# Substitutions in a minibinder against a bacterial DUF5943 domain

The surface covered by the binder, on a bacterial DUF5943 domain-containing protein, combined an exposed helix face with a neighbouring strand and arginine-bearing loops. All structures and outcomes here were computed by structure prediction, and none was tested experimentally.

Target sequence: MTQAPQVPIEVDEETGRWSTDGLPMVYVPVHFFLNNHRAIESEIGVERYAQILYTAGYESAWTWCEAEASTHGLVGEDIFRHYLDRLSKRGWAKFTVRHLDPVELRATIEVRNSIFADDSQEESQDYMFTGWFAGAMDQITGKRGLAMCRQVRGETQEAEGLFEVSRRVQ

Starting binder, 78 residues: SDEEELEKILRDFLDEAKKSNSSKAASVTVPVKNPKMAKIVDKYADKLLALAEKKGRKFIPFMREDKNGNETYTITVL

Predicted complex (target, then binder):
Amino acid sequence: MTQAPQVPIEVDEETGRWSTDGLPMVYVPVHFFLNNHRAIESEIGVERYAQILYTAGYESAWTWCEAEASTHGLVGEDIFRHYLDRLSKRGWAKFTVRHLDPVELRATIEVRNSIFADDSQEESQDYMFTGWFAGAMDQITGKRGLAMCRQVRGETQEAEGLFEVSRRVQ
Amino acid sequence: SDEEELEKILRDFLDEAKKSNSSKAASVTVPVKNPKMAKIVDKYADKLLALAEKKGRKFIPFMREDKNGNETYTITVL
Repeated sequence: MTQAPQVPIEVDEETGRWSTDGLPMVYVPVHFFLNNHRAIESEIGVERYAQILYTAGYESAWTWCEAEASTHGLVGEDIFRHYLDRLSKRGWAKFTVRHLDPVELRATIEVRNSIFADDSQEESQDYMFTGWFAGAMDQITGKRGLAMCRQVRGETQEAEGLFEVSRRVQ
Repeated sequence: SDEEELEKILRDFLDEAKKSNSSKAASVTVPVKNPKMAKIVDKYADKLLALAEKKGRKFIPFMREDKNGNETYTITVL
């Protein structure tokens, strides 16, 4: 059984570049990210790498949400839900919104079957996700620096995780 | 006290950010050991957010808890 990707993919035959909705894309195996993640974390340490991942993820999510909101005429929580729906279709993980209140800058996201699921280290990998969720929340308000996201620390080290977006002050 | 040291670090960072015309990224990382320290960090985060907006810069707050339960807060201005 063959199943095509559920996101629009354009391939420029002359250059070989892939894109989705005008955004340059690349298709890579999961072990590529895991190997790079582990190598960088080992070299520069968890604290520095977590900060880099969060910051880069924040900016990526902001930029993407801004473009998609404009392209699809989306506002408010529809932008956030659209973003997580598209992420769920790109192989990162299954993202489920458990709670979303953009007025209070609050959201709870369940992440399942993450590509990072087999990593026994609880360190920096999920900070990319926390950056994504905080950036997306701030984008729908139009102002940076209002939201933060953190992973809720549980007693399990499985693929599932709970992430909470909240105002910088709780 | 921890609270006085924290406030001095954040105040010095804010004062340096006010004086600087640099576009270079700047960060400060501080421990947050109790609710009083969290409130101090948030107060200075509000001031730094306002300053960043005035100067056309990006303000990104970040909090991390390590596996020992030690919580740190990082403010980055890009």

The binder's second strand ran across this surface. Its I60 and F62 lay against the target helix around Y54, while P61 and M63 met target M148. From the binder's second helix, D42 and D46 formed salt bridges with target R168. Each variant was compared with the parent sequence, meaning the best design up to that point.

## Variant 1: I60Y

I60Y, in the binder's second strand, was predicted to be neutral. Isoleucine had rested against target Y54, Y58 and E59. Tyrosine exchanged Y54 for T55 and added a hydrogen bond to E59, while binder K67 lost its salt bridge to target E123. Gains and losses may have cancelled, and the parent sequence was kept.

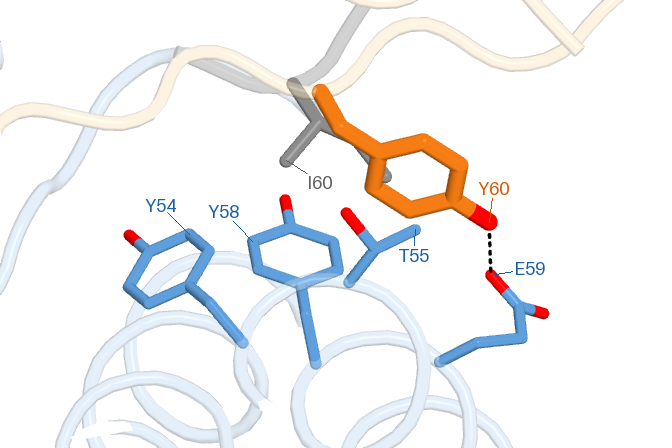
Binder I60Y beside target Y54, T55, Y58 and E59, with the old side chain in gray, the new one in orange and target residues in blue. Dashes in these pictures mark polar contacts in a single prediction; only those that persist from model to model count as bonds in the text.

## Variant 2: N21G and I60Y

Pairing N21G with I60Y also left the prediction about level. Binder position 21, in a loop, had no lasting contact with the target as either asparagine or glycine. Y60 again lay against target T55 and Y58 and hydrogen-bonded to E59. Neither substitution was retained.

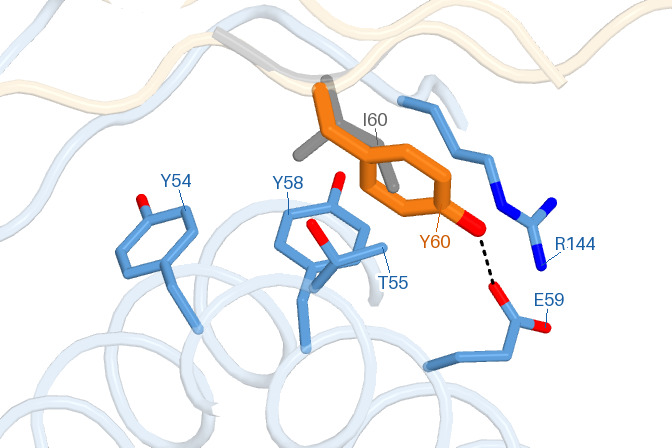
Binder I60Y with target Y54, T55, Y58, E59 and R144.

## Variant 3: N21T and F62M

N21T with F62M came out ahead in the prediction. Binder residue 21 stayed clear of the target, and M62, in the second strand, met the same target residues as phenylalanine had: A50, Q51, Y54 and Y127. A flexible methionine may fit this patch more comfortably than a rigid ring, although the substitutions were not tested separately.

Target Q51 gained hydrogen bonds from binder T29 and T74 and lost the one from S27. Binder E65 picked up a backbone hydrogen bond to target R153, while binder R64 and K67 lost their salt bridges to target E47 and E123. This variant became the parent sequence.

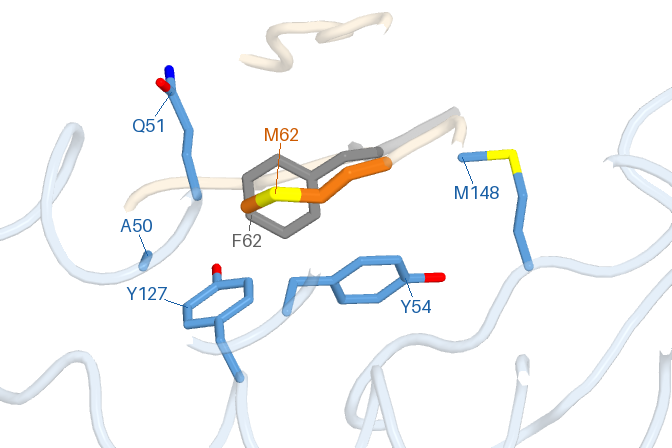
Binder F62M among target A50, Q51, Y54, Y127 and M148.

## Variant 4: I60Y

On the new parent sequence, I60Y was predicted to be deleterious. Tyrosine once more gave up target Y54 for T55 and a hydrogen bond to E59. This time, binder S27 and T76 bonded to target Q51 as T29 let go, and the contacts from binder R64 to target E47 and binder E65 to target R153 disappeared. The larger ring, tolerated earlier, may have disturbed the new arrangement. I60 stayed.

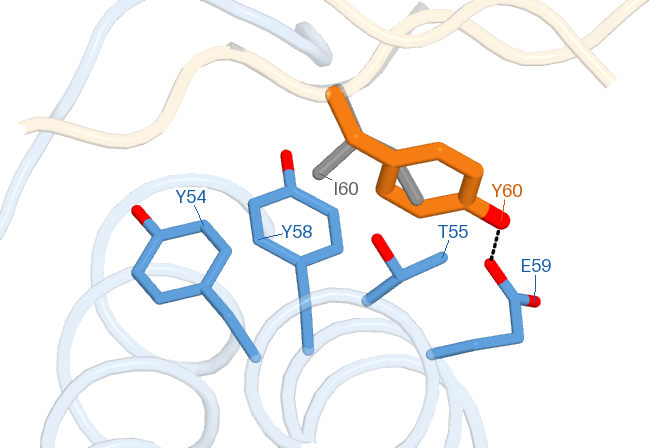
Binder I60Y against target Y54, T55, Y58 and E59.

## Variant 5: T29K, D46A and R64H

The combination of T29K, D46A and R64H fell far behind in the prediction and was discarded. In the parent sequence, T29 on the first strand hydrogen-bonded to target Q51, D46 on the second helix paired with target R168, and R64 on the second strand lay along target E47 and Y127. The variant could not be placed reliably on the target. Removing the acid, lengthening the threonine or shortening the arginine could each have contributed.

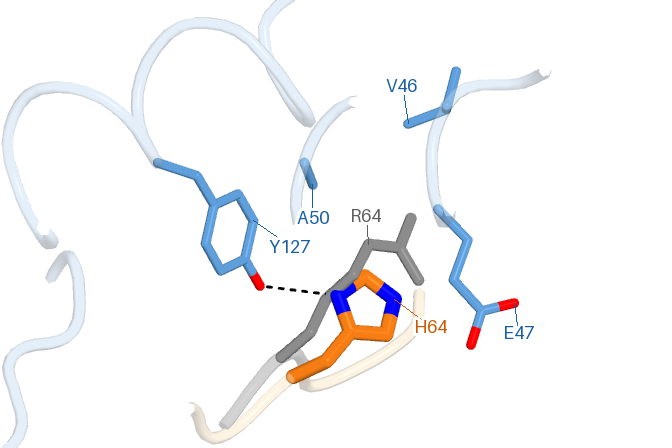
Binder R64H near target V46, E47, A50 and Y127.

## Variant 6: E53D and R64K

E53D with R64K was expected to give a weaker binder, although both substitutions preserved charge. Binder E53, in the second helix, had only grazed target K143, whereas R64 had lain against target E47 and Y127. Lysine lacks arginine's flat guanidinium group, which may matter beside a tyrosine, but the binding arrangement was too uncertain to show this and E53D could share responsibility. Both were dropped.

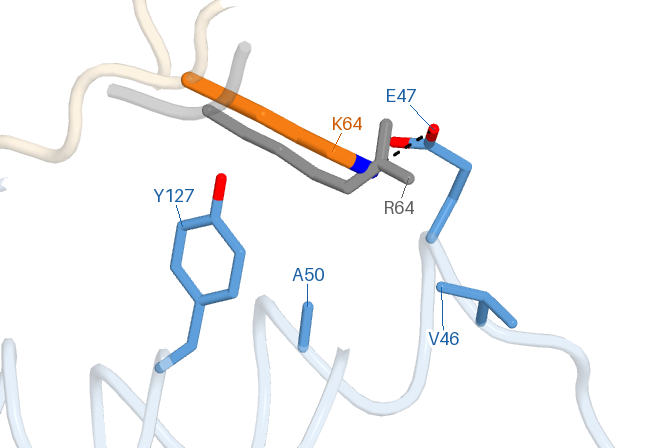
Binder R64K with target V46, E47, A50 and Y127.

## Variant 7: D42E, P61W and E65Q

Together, D42E, P61W and E65Q were predicted to be deleterious. Binder E42 preserved the salt bridge to target R168 and the contact with V169. In the second strand, W61 kept target M148 and R168 and showed a backbone hydrogen bond to Y54, but lost proline's contact with G145. Binder Q65 lost the backbone bond to target R153 and merely brushed Y127.

Binder A45 and K58 also stopped packing against target R168 and E59, respectively. The bulky tryptophan might have pushed the surfaces apart, though its effect was not isolated. The parent sequence stood.

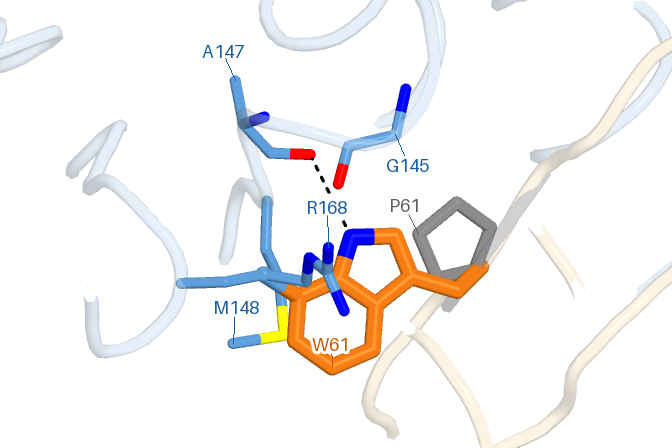
Binder P61W beside target G145, A147, M148 and R168.

## Variant 8: M63V

M63V made little difference to the prediction. Valine, whose branched side chain suits a strand, kept methionine's contact with target M148 and added R150, while binder E65 lost its backbone bond to target R153. A smaller hydrophobic residue appeared sufficient here, but the substitution was not carried forward at this point.

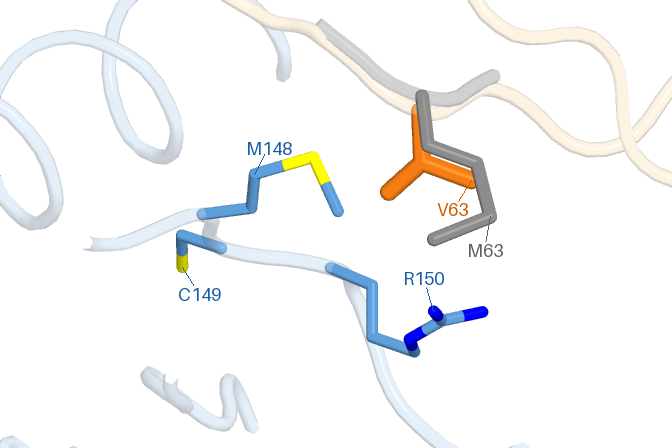
Binder M63V next to target M148, C149 and R150.

## Variant 9: E65M, E71D and T76L

A much weaker binder was expected from E65M, E71D and T76L together. Binder E65 had bonded through the backbone to target R153. On the third strand, E71 had formed a salt bridge with target R150, and T76 had lightly touched target T55. Removing one acid and shortening another near these arginines may have been costly, but with no dependable model of the complex the cause remained open. None was kept.

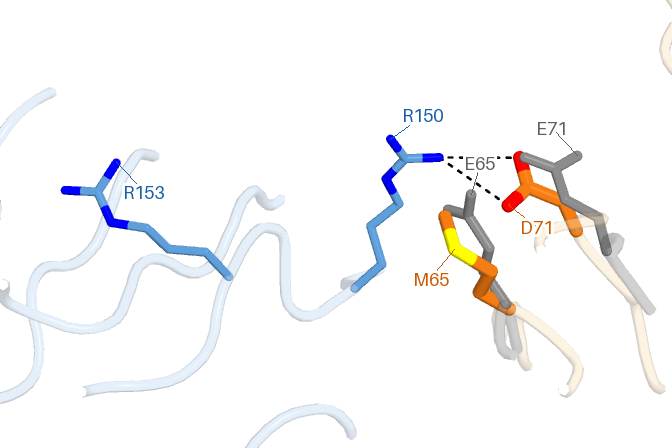
Binder E65M and E71D near target R150 and R153.

## Variant 10: M62F and L78R

M62F with L78R came out behind in the prediction. The restored phenylalanine met target A50, Q51, Y54 and Y127, as methionine had. At the binder's C terminus, leucine had packed against target T55 and E59, but arginine scarcely reached them, despite its charge being opposite to that of E59.

Hydrogen bonding to target Q51 reverted from binder T29 and T74 to S27 and T76, and binder E65 lost target R153. The result was consistent with a preference for M62, but the lost leucine packing could also explain it. Both original residues stayed.

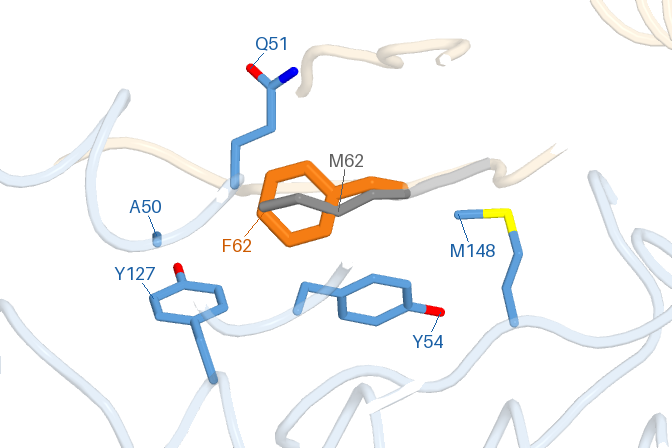
Binder M62F among target A50, Q51, Y54, Y127 and M148.

## Variant 11: K58G and E65R

K58G with E65R, both in the second strand, was predicted to be strongly deleterious. Binder K58 had formed a salt bridge with target E59 and lain against R144 despite their like charges, and binder E65 had bonded to target R153. No trustworthy binding arrangement emerged. Glycine may have loosened the strand as well as removing the salt bridge, and R65 may have been repelled by target R150 and R153. The pair was rejected.

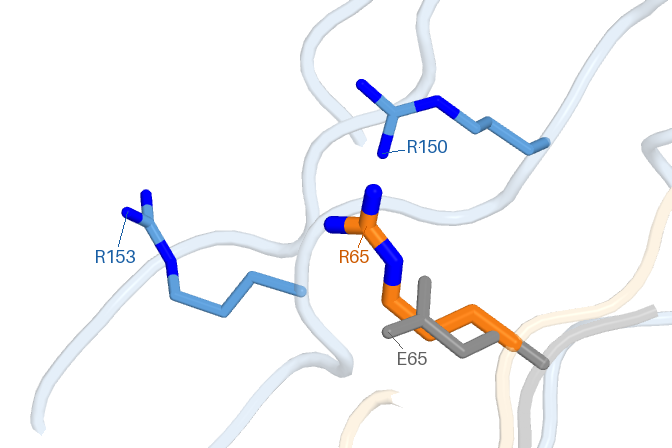
Binder E65R near target R150 and R153.

## Variant 12: F59Y

F59Y was expected to weaken binding. Either ring at this second-strand position lay against target G145, so the local contacts did not explain the loss. Farther away, hydrogen bonding to target Q51 again moved from binder T29 and T74 to S27 and T76, suggesting that the added hydroxyl altered how the sheet sat. The substitution was set aside.

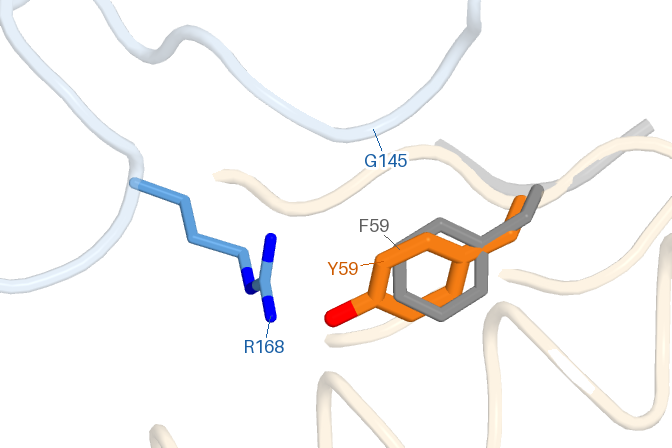
Binder F59Y with target G145 and R168.

## Variant 13: F59L, M63V and E65D

F59L, M63V and E65D together were predicted to be beneficial. Binder L59 only skimmed target R144 and G145, where phenylalanine had packed against G145. V63 again met target M148 and R150, and D65 kept the backbone bond to target R153 while adding a salt bridge to R150. Since M63V alone had been neutral, the gain probably involved one of the other substitutions or their combination. All three entered the parent sequence.

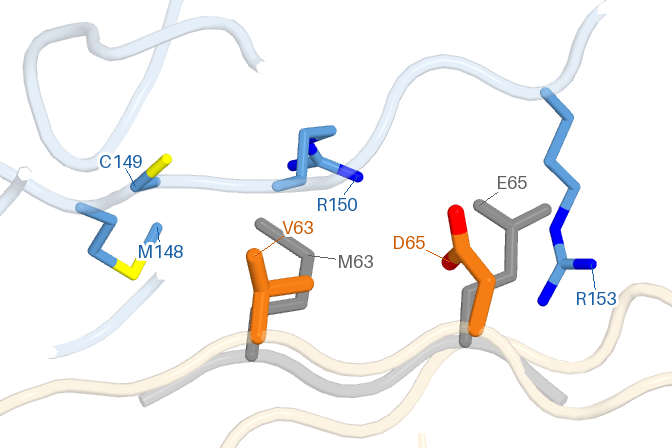
Binder E65D and M63V beside target M148, C149, R150 and R153.

## Variant 14: L59K and P61I

With L59K and P61I, the design dropped far behind in the prediction. Binder L59 had been marginal to the interface, while P61 had nestled against target G145, M148 and R168. The variant's position on the target was unresolved. Lysine may have been unwelcome near target R144, or isoleucine may have changed a backbone shape that proline had held. The parent sequence was unchanged.

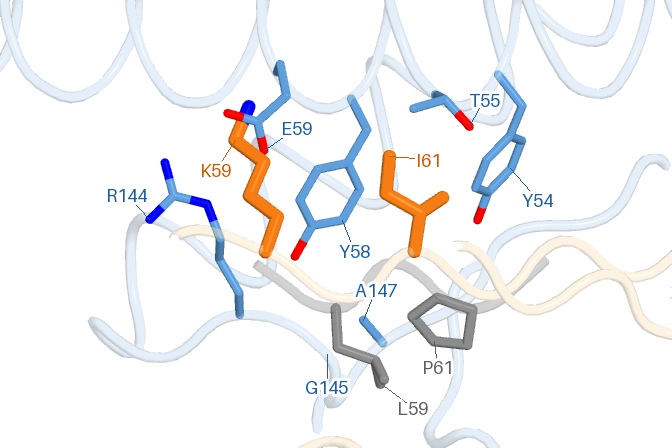
Binder P61I and L59K, laid onto the earlier design's pose, with target Y54, T55, Y58, E59, R144, G145 and A147.

## Variant 15: D65E

D65E, restoring the starting residue, was expected to give a stronger binder. Aspartate's salt bridge to target R150 and backbone bond to R153 gave way to a backbone hydrogen bond between binder E65 and target Y127. Binder Y73 also gained a hydrogen bond to target R150.

The longer acid may have let the strand end settle better, even without the salt bridge. In hindsight, the gain in variant 13 more likely came from F59L, alone or with M63V. This variant became the parent sequence.

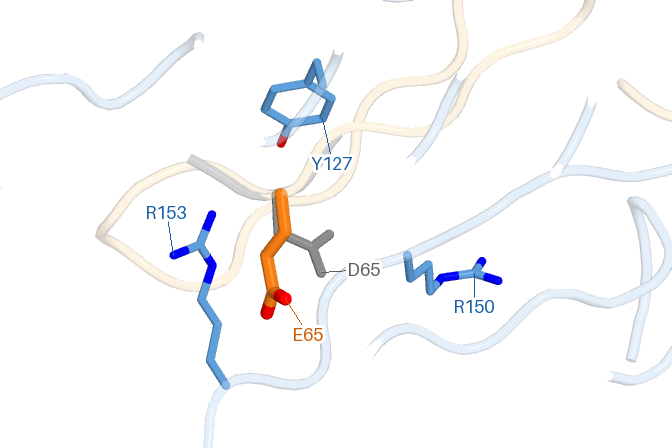
Binder D65E with target Y127, R150 and R153.

## Variant 16: K58Y, I60Y and I75L

The set of K58Y, I60Y and I75L was predicted to be deleterious. Tyrosine at binder position 58 kept target R144 but lost the salt bridge to target E59. Binder Y60 again traded target Y54 for T55 and a hydrogen bond to E59, and position 75, on the third strand, had no persistent target contact before or after.

Binder M62 and R64 both lost target Y127, and S27 replaced T29 at target Q51. New contacts from binder R64 to target A50 and binder T76 to target T55 apparently did not compensate. The variant was not adopted.

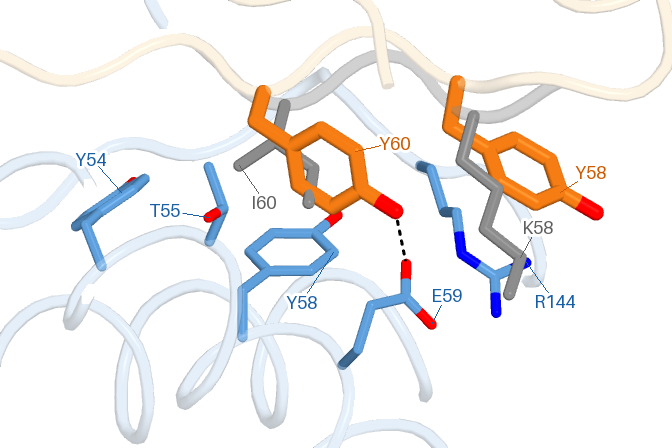
Binder I60Y and K58Y against target Y54, T55, Y58, E59 and R144.

## The final design

Variant 15 was the best overall, carrying N21T, F59L, F62M and M63V relative to the start. It came out far ahead of the starting binder in the prediction, and its interface was modelled with confidence.

Final sequence: SDEEELEKILRDFLDEAKKSTSSKAASVTVPVKNPKMAKIVDKYADKLLALAEKKGRKLIPMVREDKNGNETYTITVL

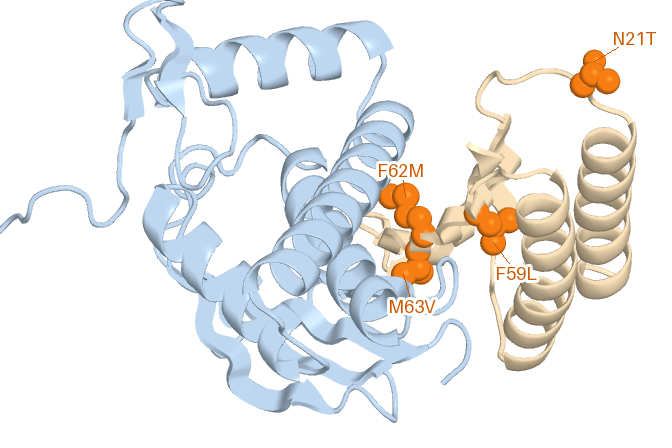
The whole final complex, with the target in pale blue, the binder in pale orange and side chains that differ from the start as orange spheres.

## What this target wants from a binder

The predictions favored a central strand with moderately sized nonpolar side chains: binder I60 against target Y54 and Y58, P61 against G145 and M148, M62 among A50, Q51, Y54 and Y127, and V63 against M148 and R150. Leucine was preferred at binder position 59 in this setting, and L78 covered target T55 and E59.

Around that core, the favored design offered acids to the target's arginines, with binder D42 and D46 at R168 and E71 at R150. Binder K58 paired with target E59, R64 lay along target E47 and Y127, and T29 and T74 hydrogen-bonded to target Q51. At binder position 65, glutamate was favored over aspartate.

The predictions argued against tyrosine at binder position 59, and at position 60, where it never helped. Replacing binder K58, P61 or R64, or removing the acid at 46 or 65, also went with poorer predictions, though always alongside other substitutions. An added salt bridge or hydrogen bond did not by itself signal stronger predicted binding.